The nanobody covers a patch of Tissierellia cytidine deaminase formed by the start of the N-terminal helix, neighbouring strands and a connecting loop. Hydrophobic side chains lie there alongside charged groups and accessible backbone.

Target sequence: MKKLVVAAIDARKNSYAPISGFKVGAAILADTGEIFSGVNVEITSFSPTICAERNAIFSMFTTGERNYSAIAVCGSSPDTFPCGVCRQVIYETSPECEVLIVNSLSDIESYRIQDLLPHGFRLEE

Starting nanobody: QVQLQESGGGLVQAGGSLRLSCAASGGTSRIKTMAWFRQAPGKAREFAAGIYVLFGETDYEDSVKGRFTISRDNAKNTMYLQMNSLKPEDTAVYYCAAATKLSIGIYKQEEKYDYWGKGTQVTVSS

Predicted starting complex, target first:
């Protein structure tokens, strides 16, 4: 748990948010025990902007890993939750994922992804 | 409404062992941290052992470390405290507690815990 939370906090330092100034770091815990970090990258044309959560998940996918059980998100302010796009991505790639909202080292909220995306959509297999 | 029910307390001779159980029910998916607190006669209630529900990492008060082992069965929503090499100073009411939030270190302050059991008496005779 500590490594995951610290990784999200440390990643935030490298956030690229020249428009909003709102920095977000994220980290995921793969089932292998490996941690993948991500940061938000804001682009002036808006649509290409990448959230920290997706950045971290895609970094893991690039290595060939597919399974993770937890994600930590650390924003510039308390109660920084994943956006709706990121909630959908987390739900589809890890439907039982634990989402940690890192407000401080002593105040971490924890949610199941199902609680953040009630009635979430997935294609049946 | 999370509900916590302790069991397994009793009278045991010094050097003996007991295993406490804490069954959780009602909204248990919100429980992120669980702990055992104990209150000796005439003393404040104090942290003994704690566990993260998801991550399984544990922490112990120094005086019980190496003698007590906290564990959890996720399928049964039940936390355990295996108490070995018991001493008369371990005599206390043991409380199960649960929190809906996390910290880097397991919370040791009782005000951080949202739900409490009624307690179970452990008496260690010399």
């Amino acid at each position: 748990m500590k490594k995951l939370v610290v990784a999200a906090i440390d990643a935030r330092k490298n956030s690229y948010a020249p428009i909003s100034g709102f920095k977000v770091g994220a980290a995921i815990l793969a089932d292998t025990g490996e941690i993948f970090s991500g940061v938000n990258v804001e682009i002036t044309s808006f649509s290409p902007t990448i959230c920290a959560e997706r950045n971290a998940i895609f970094s893991m996918f690039t290595t060939g890993e597919r399974n993770y059980s937890a994600i930590a998100v650390c924003g510039s302010s308390p109660d920084t939750f994943p956006c709706g796009v990121c909630r959908q991505v987390i739900y589809e790639t890890s439907p039982e994922c634990e989402v940690l909202i890192v407000n401080s080292l002593s105040d971490i909220e924890s949610y199941r992804i199902q609680d953040l995306l009630p009635h979430g959509f997935r294609l049946e297999e | 409404q999370v509900q916590l029910q302790e069991s397994g307390g009793g009278l045991v001779q010094a050097g003996g062992s007991l295993r406490l159980s804490c069954a959780a029910s009602g909204g248990t998916s919100r429980i992120k941290t669980m702990a055992w607190f104990r209150q000796a006669p005439g003393k404040a209630r104090e942290f003994a052992a704690g566990i993260y529900v998801l991550f399984g990492e544990t922490d112990y008060e120094d005086s019980v470390k190496g003698r007590f082992t906290i564990s959890r069965d996720n399928a049964k929503n039940t936390m355990y405290l295996q108490m070995n090499s018991l001493k008369p100073e371990d005599t206390a009411v043991y409380y199960c507690a649960a929190a809906t939030k996390l910290s880097i270190g397991i919370y040791k302050q009782e005000e951080k815990y949202d739900y409490w059991g009624k307690g179970t008496q452990v008496t260690v005779s010399s």

All structures and effects on binding here are computed predictions, not measurements. Numbering runs sequentially along each chain, without an antibody scheme, and residues belong to the binder unless marked as the target's.

The starting design is the first reference, the best design so far, on which each variant is built. In CDR1, Lys32 pairs with target Glu98. In CDR2, Tyr52, Phe55 and Glu57 gather around target Met1. CDR3 follows target residues 105 to 109, with salt bridges from Lys101 and backbone hydrogen bonds from Leu102 and Ile104.

## Variant 1

The Gly105Asp substitution in CDR3 enhances predicted affinity for the target. Glycine has no steady contact, whereas aspartate forms a salt bridge with target Lys2, a plausible source of the gain. This variant becomes the reference.

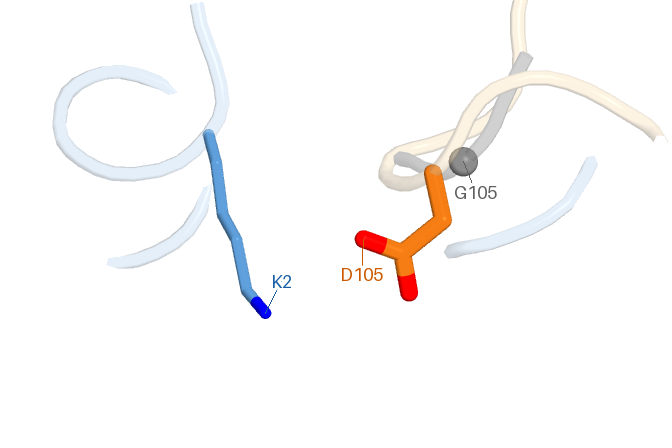
Gly105Asp beside target Lys2, with the old residue in gray, the new in orange and the target's in blue. Dashes in these pictures mark polar contacts in a single prediction; some don't hold up in repeat predictions, and the text doesn't count them.

## Variant 2

Once Tyr52Phe + Leu102Tyr is introduced, the modelled interaction strengthens. Position 52 still rests against target Met1. Tyr102 keeps the backbone hydrogen bond and packing with target Ile108 and also reaches target Met1, Leu100 and Ser110. The larger ring probably covers this patch better, although neither mutation is isolated here. Nearby contacts shift, and Asp105 loses its salt bridge. Both mutations are carried forward.

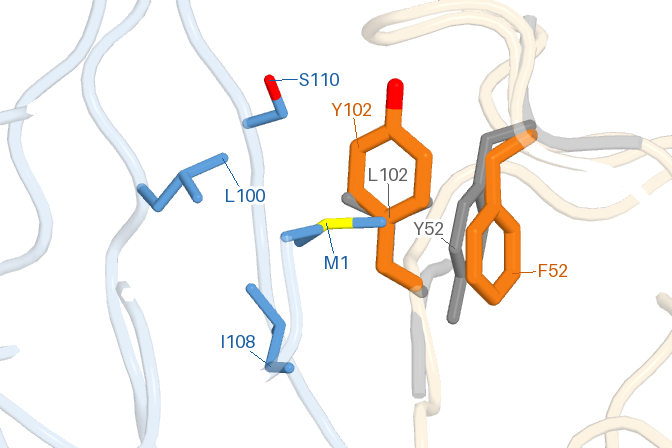
Tyr52Phe + Leu102Tyr with target Met1, Leu100, Ile108 and Ser110.

## Variant 3

With Ser103Met + Ile104Thr in place, predicted binding is far weaker than for the reference. There, Ser103 touches target Ser106, and Ile104 nestles among target Lys2, Val5, Leu105 and Ile108. The variant cannot be placed reliably, so a poor fit of the smaller, polar threonine is only an inference. Neither mutation is kept.

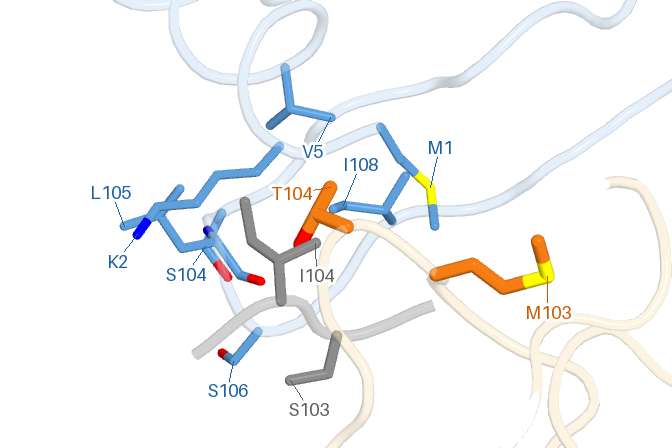
Ser103Met + Ile104Thr laid onto the reference pose, near target Lys2, Val5, Leu105, Ser106 and Ile108.

## Variant 4

The Phe55Met + Tyr102Lys pair sharply reduces predicted affinity. It removes the ring lying against target Met1 and Leu29 along with the broadly packed tyrosine. No dependable pose emerges, but a charged lysine plausibly suits that largely nonpolar patch poorly. The reference stands.

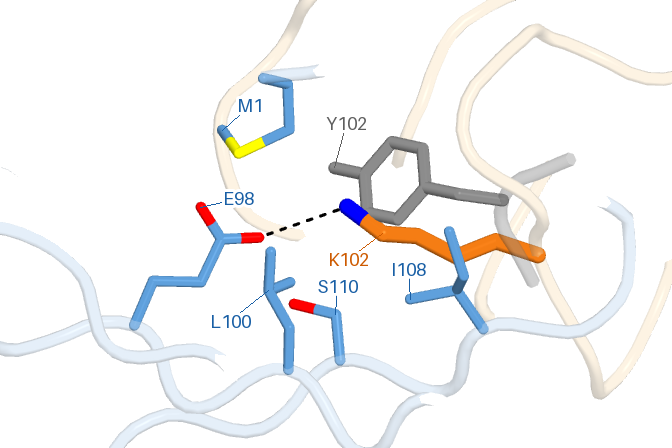
Tyr102Lys with target Met1, Glu98, Leu100, Ile108 and Ser110.

## Variant 5

Once Ile106Arg + Lys112Ser is introduced in CDR3, the computed interaction strengthens. Arginine leans on target Ser106 as isoleucine does, while Ser112 gives up lysine's hydrogen bond to that residue's backbone. Phe55 also leaves target Met1. These contacts do not explain the gain. Both mutations join the reference.

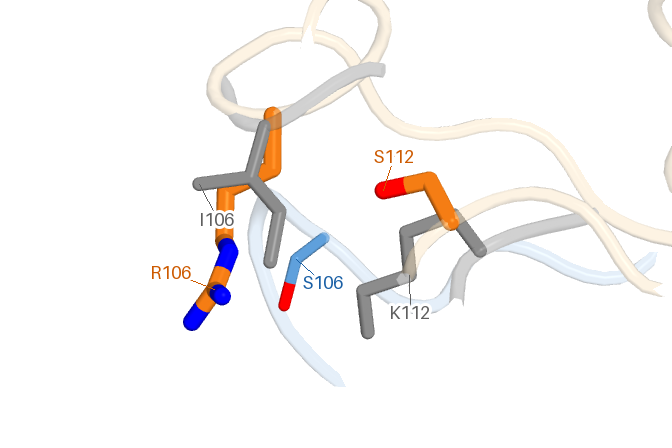
Ile106Arg + Lys112Ser around target Ser106.

## Variant 6

With Phe52Pro + Leu54Ile in place, modelled binding falls far below the reference. Proline loses contact with target Met1, and Ile54 retains target Glu98 but loses target Met1 and Leu100. Proline's constrained backbone and isoleucine's branching near the main chain may both disturb the fit of CDR2. The pair is dropped.

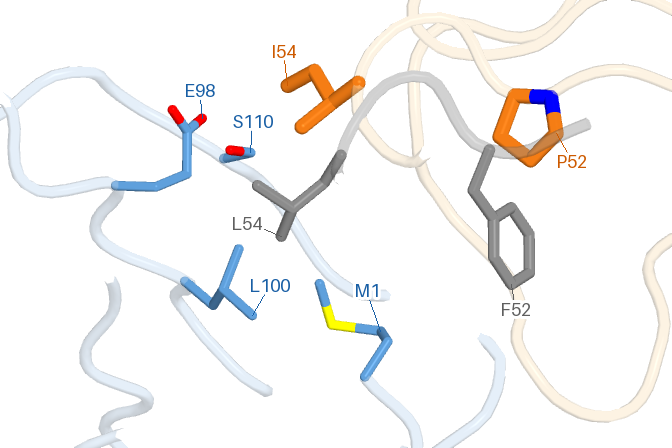
Phe52Pro + Leu54Ile with target Met1, Glu98, Leu100 and Ser110.

## Variant 7

The Val53Ile substitution is about neutral for predicted affinity. Neither side chain makes steady contact with the target, so the extra carbon in CDR2 apparently has nothing to engage. Val53 stays.

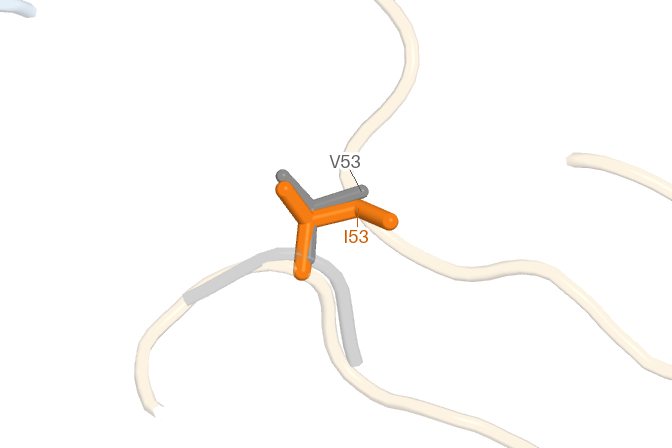
Val53Ile, with no target residue close enough to draw.

## Variant 8

Once Phe52Trp + Ile104His is introduced, the predicted interaction weakens greatly. In the reference, both positions touch target Met1, and Ile104 also lies between the target's helix and loop. The new pose is uncertain. Tryptophan may be too bulky, or histidine too polar for isoleucine's niche. Both are discarded.

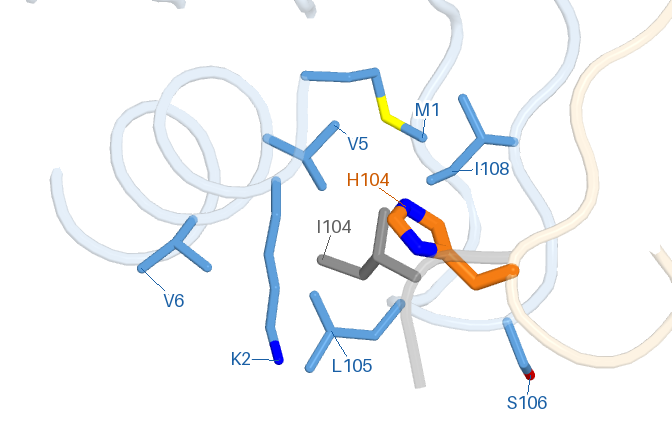
Ile104His among target Met1, Lys2, Val5, Leu105 and Ile108.

## Variant 9

With Phe52Leu + Ser103Arg in place, binding is expected to be much weaker than for the reference. Leu52 still meets target Met1, and Arg103 adds a hydrogen bond to the backbone of target Ser106. However, Phe55, Lys101 and Arg106 lose packing against target Leu29, Glu109 and Ser106, respectively, which may outweigh the new bond. The reference is unchanged.

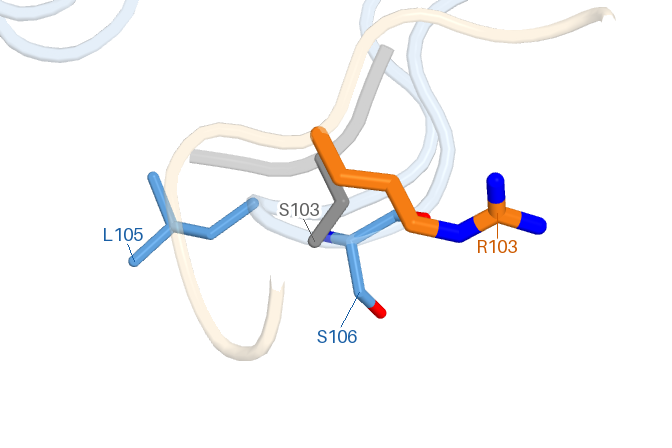
Ser103Arg beside target Leu105 and Ser106.

## Variant 10

The Thr100Leu + Gln109Ser pair leaves computed affinity about the same. Both positions belong to CDR3, but neither engages the target steadily before or after, which probably accounts for their tolerance. Neither mutation is adopted.

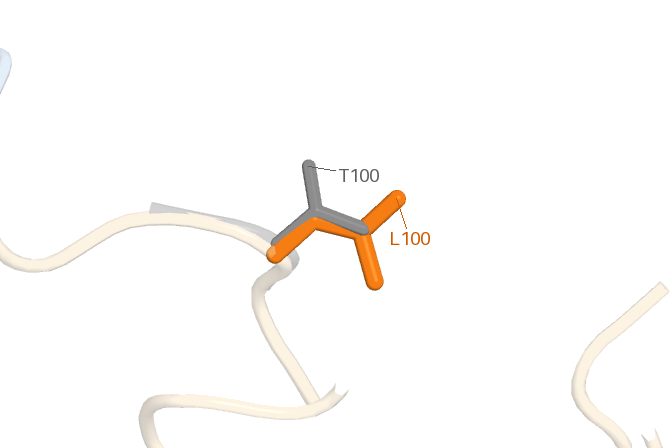
Thr100Leu, with no target residue within drawing range.

## Variant 11

Once Phe55Ser + Asp105Phe is introduced, the modelled interaction weakens severely. In the reference, Phe55 touches target Leu29, while Asp105 lies against target Leu105 and Ser106 and hydrogen bonds to the latter's backbone. The variant has no trustworthy pose. Serine may be too small for its site, or phenylalanine may crowd the target loop. The pair is set aside.

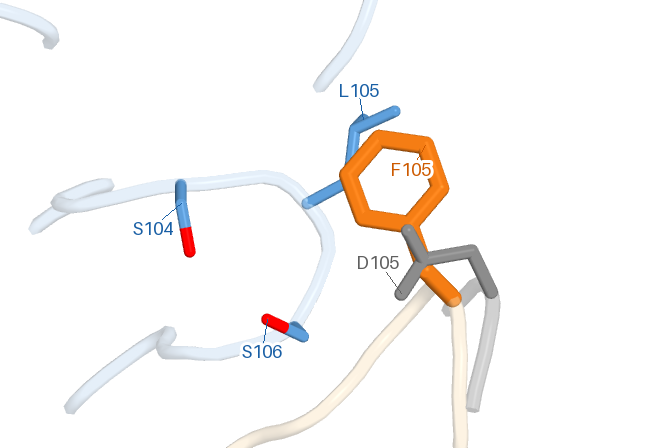
Asp105Phe laid onto the reference pose, beside target Ser104, Leu105 and Ser106.

## Variant 12

With Phe52Ile + Glu57Asp in place, predicted binding is far weaker than for the reference. Ile52 still contacts target Met1, but Asp57 only grazes it and lacks glutamate's hydrogen bond to its backbone, suggesting insufficient reach. Leu54 also loses target Met1 and Leu100 as Phe55 picks them up. Either mutation could be responsible, and neither is kept.

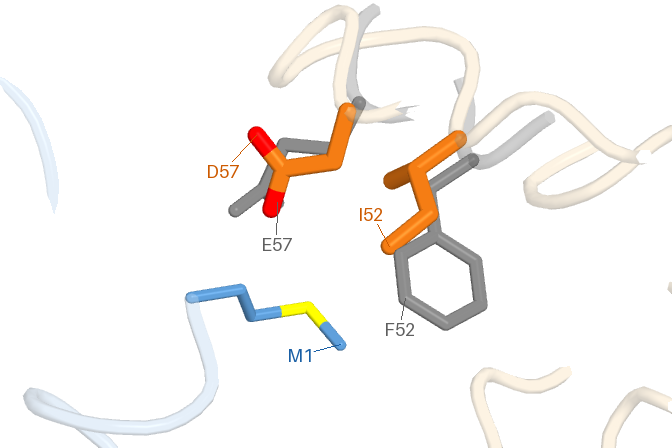
Phe52Ile + Glu57Asp around target Met1.

## Variant 13

The Asp105Asn substitution reduces predicted affinity. Asparagine preserves the packing on target Leu105 and Ser106 and the hydrogen bond, although Ile104 slips off target Ile108. Since the side chains have similar shapes, the negative charge may matter even without a steady salt bridge. Asp105 stays.

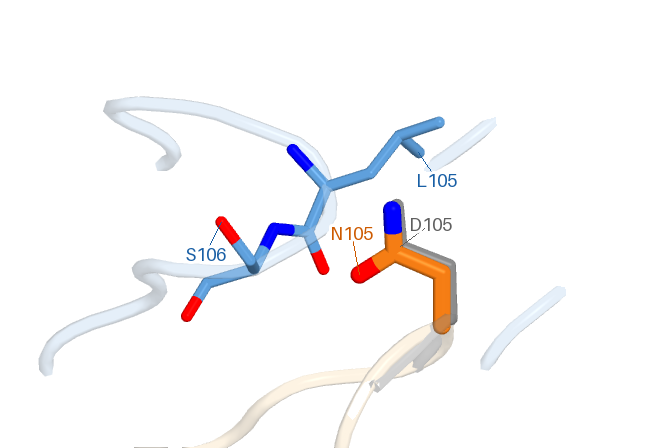
Asp105Asn beside target Leu105 and Ser106.

## Variant 14

Once Phe55Met + Asp105Ala is introduced, the computed interaction weakens greatly. Met55 keeps contact with target Leu29. Ala105 loses target Ser106 but forms a backbone hydrogen bond with target Leu105, and Lys101 loses packing against target Asp107. Removing aspartate's charge may again be costly, though the missing ring could also contribute. The reference stands.

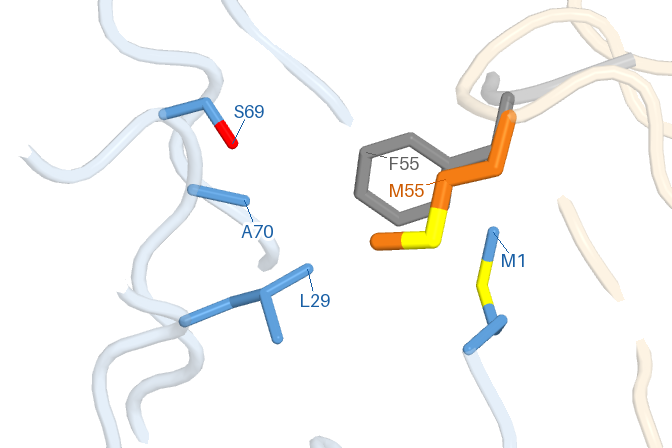
Phe55Met with target Met1, Leu29, Ser69 and Ala70.

## Variant 15

With Phe52Leu + Arg106Asn in place, modelled binding is much weaker than for the reference. Leu52 stays on target Met1, while Asn106 scarcely reaches target Ser106. Phe55 replaces Leu54 against target Met1 and Leu100, as in variant 12, hinting that a smaller residue at 52 can let CDR2 shift. Both mutations are dropped.

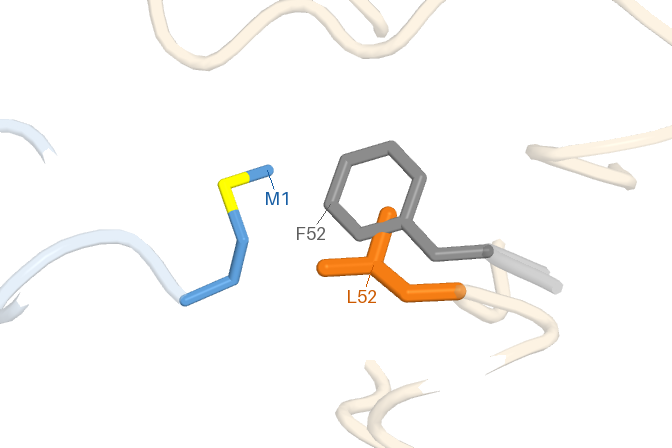
Phe52Leu next to target Met1.

## Variant 16

The Glu57Tyr + Tyr102His pair greatly reduces predicted affinity. It removes the carboxylate that bonds to the backbone of target Met1 and puts a smaller, more polar ring where tyrosine covers target Leu100 and Ile108. Either could hurt, but the pose is too uncertain to tell. Neither is carried forward.

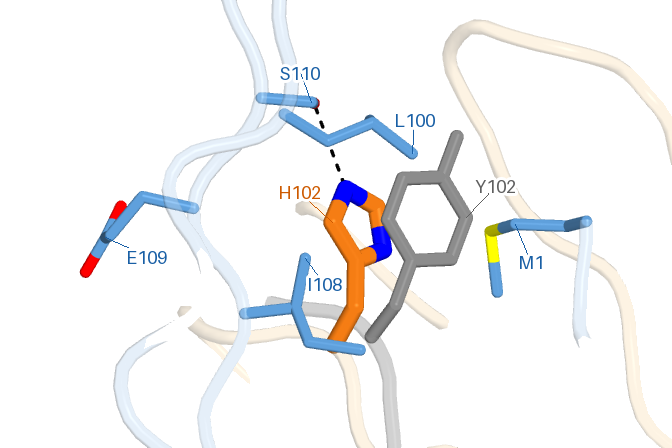
Tyr102His with target Met1, Leu100, Ile108, Glu109 and Ser110.

## Variant 17

Once Tyr102Leu restores the starting residue, the predicted interaction weakens sharply. Leucine retains target Met1 and Ile108, including the backbone hydrogen bond, but misses target Leu100 and Ser110. Lys101 also loses its salt bridge to target Asp107. This single mutation isolates the value of tyrosine, probably its broad reach across the strands. Tyr102 stays.

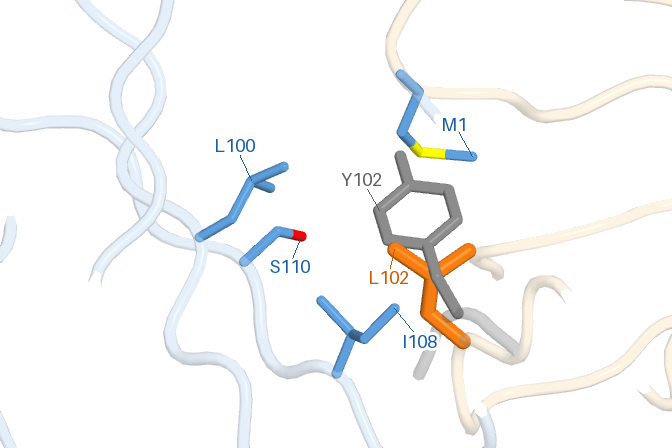
Tyr102Leu with target Met1, Leu100, Ile108 and Ser110.

## Variant 18

With Glu57Leu + Ile104Thr in place, computed binding is far weaker than for the reference. Leucine cannot reproduce glutamate's hydrogen bond to target Met1, and threonine offers less nonpolar surface to target Val5, Leu105 and Ile108. Without a reliable pose, both explanations remain tentative. The pair is discarded.

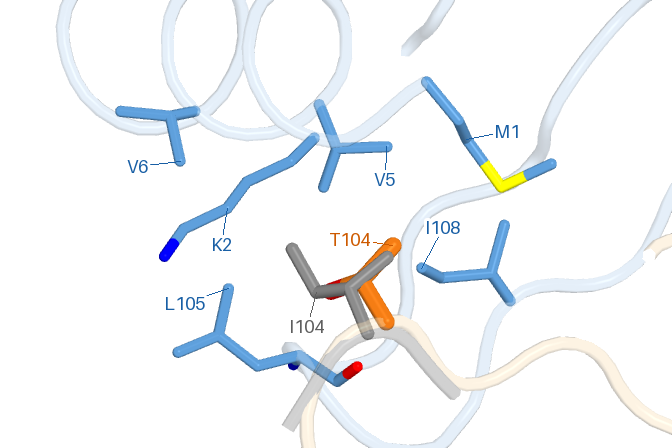
Ile104Thr laid onto the reference pose, among target Met1, Lys2, Val5, Leu105 and Ile108.

## What the predictions favor

The best design is variant 5, carrying Tyr52Phe + Leu102Tyr + Gly105Asp + Ile106Arg + Lys112Ser. Its predicted binding is far stronger than that of the start, and its interface is modelled with moderate confidence.

Final nanobody: QVQLQESGGGLVQAGGSLRLSCAASGGTSRIKTMAWFRQAPGKAREFAAGIFVLFGETDYEDSVKGRFTISRDNAKNTMYLQMNSLKPEDTAVYYCAAATKYSIDRYKQEESYDYWGKGTQVTVSS

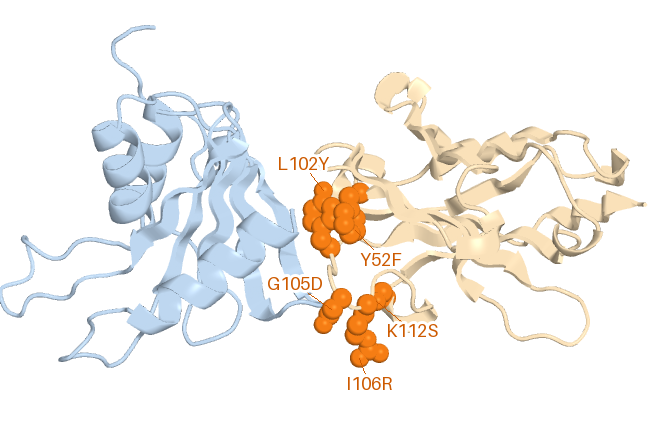
The final complex, with the target in pale blue, the binder in pale orange and side chains that differ from the start as orange spheres.

The predictions favor a CDR3 that hydrogen bonds to the target's backbone while covering the adjacent hydrophobic surface. The clearest preferences, supported by single mutations, are tyrosine at 102, spanning target Met1, Leu100, Ile108 and Ser110, and negatively charged aspartate at 105 beside the target loop.

Paired mutations suggest, less firmly, keeping nonpolar Ile104 between the target's helix and loop, small Ser103, and Arg106 together with Ser112. In CDR2, they favor aromatic Phe52, aliphatic Leu54 and the long carboxylate of Glu57 around target Met1, with Phe55 on target Leu29. Lys101 complements target Asp107 and Glu109, though it is never varied.

The predictions argue against shrinking position 102, neutralizing 105, making 104 polar or removing the CDR2 rings. Mutations at the noncontacting positions 53, 100 and 109 offer no evident gain.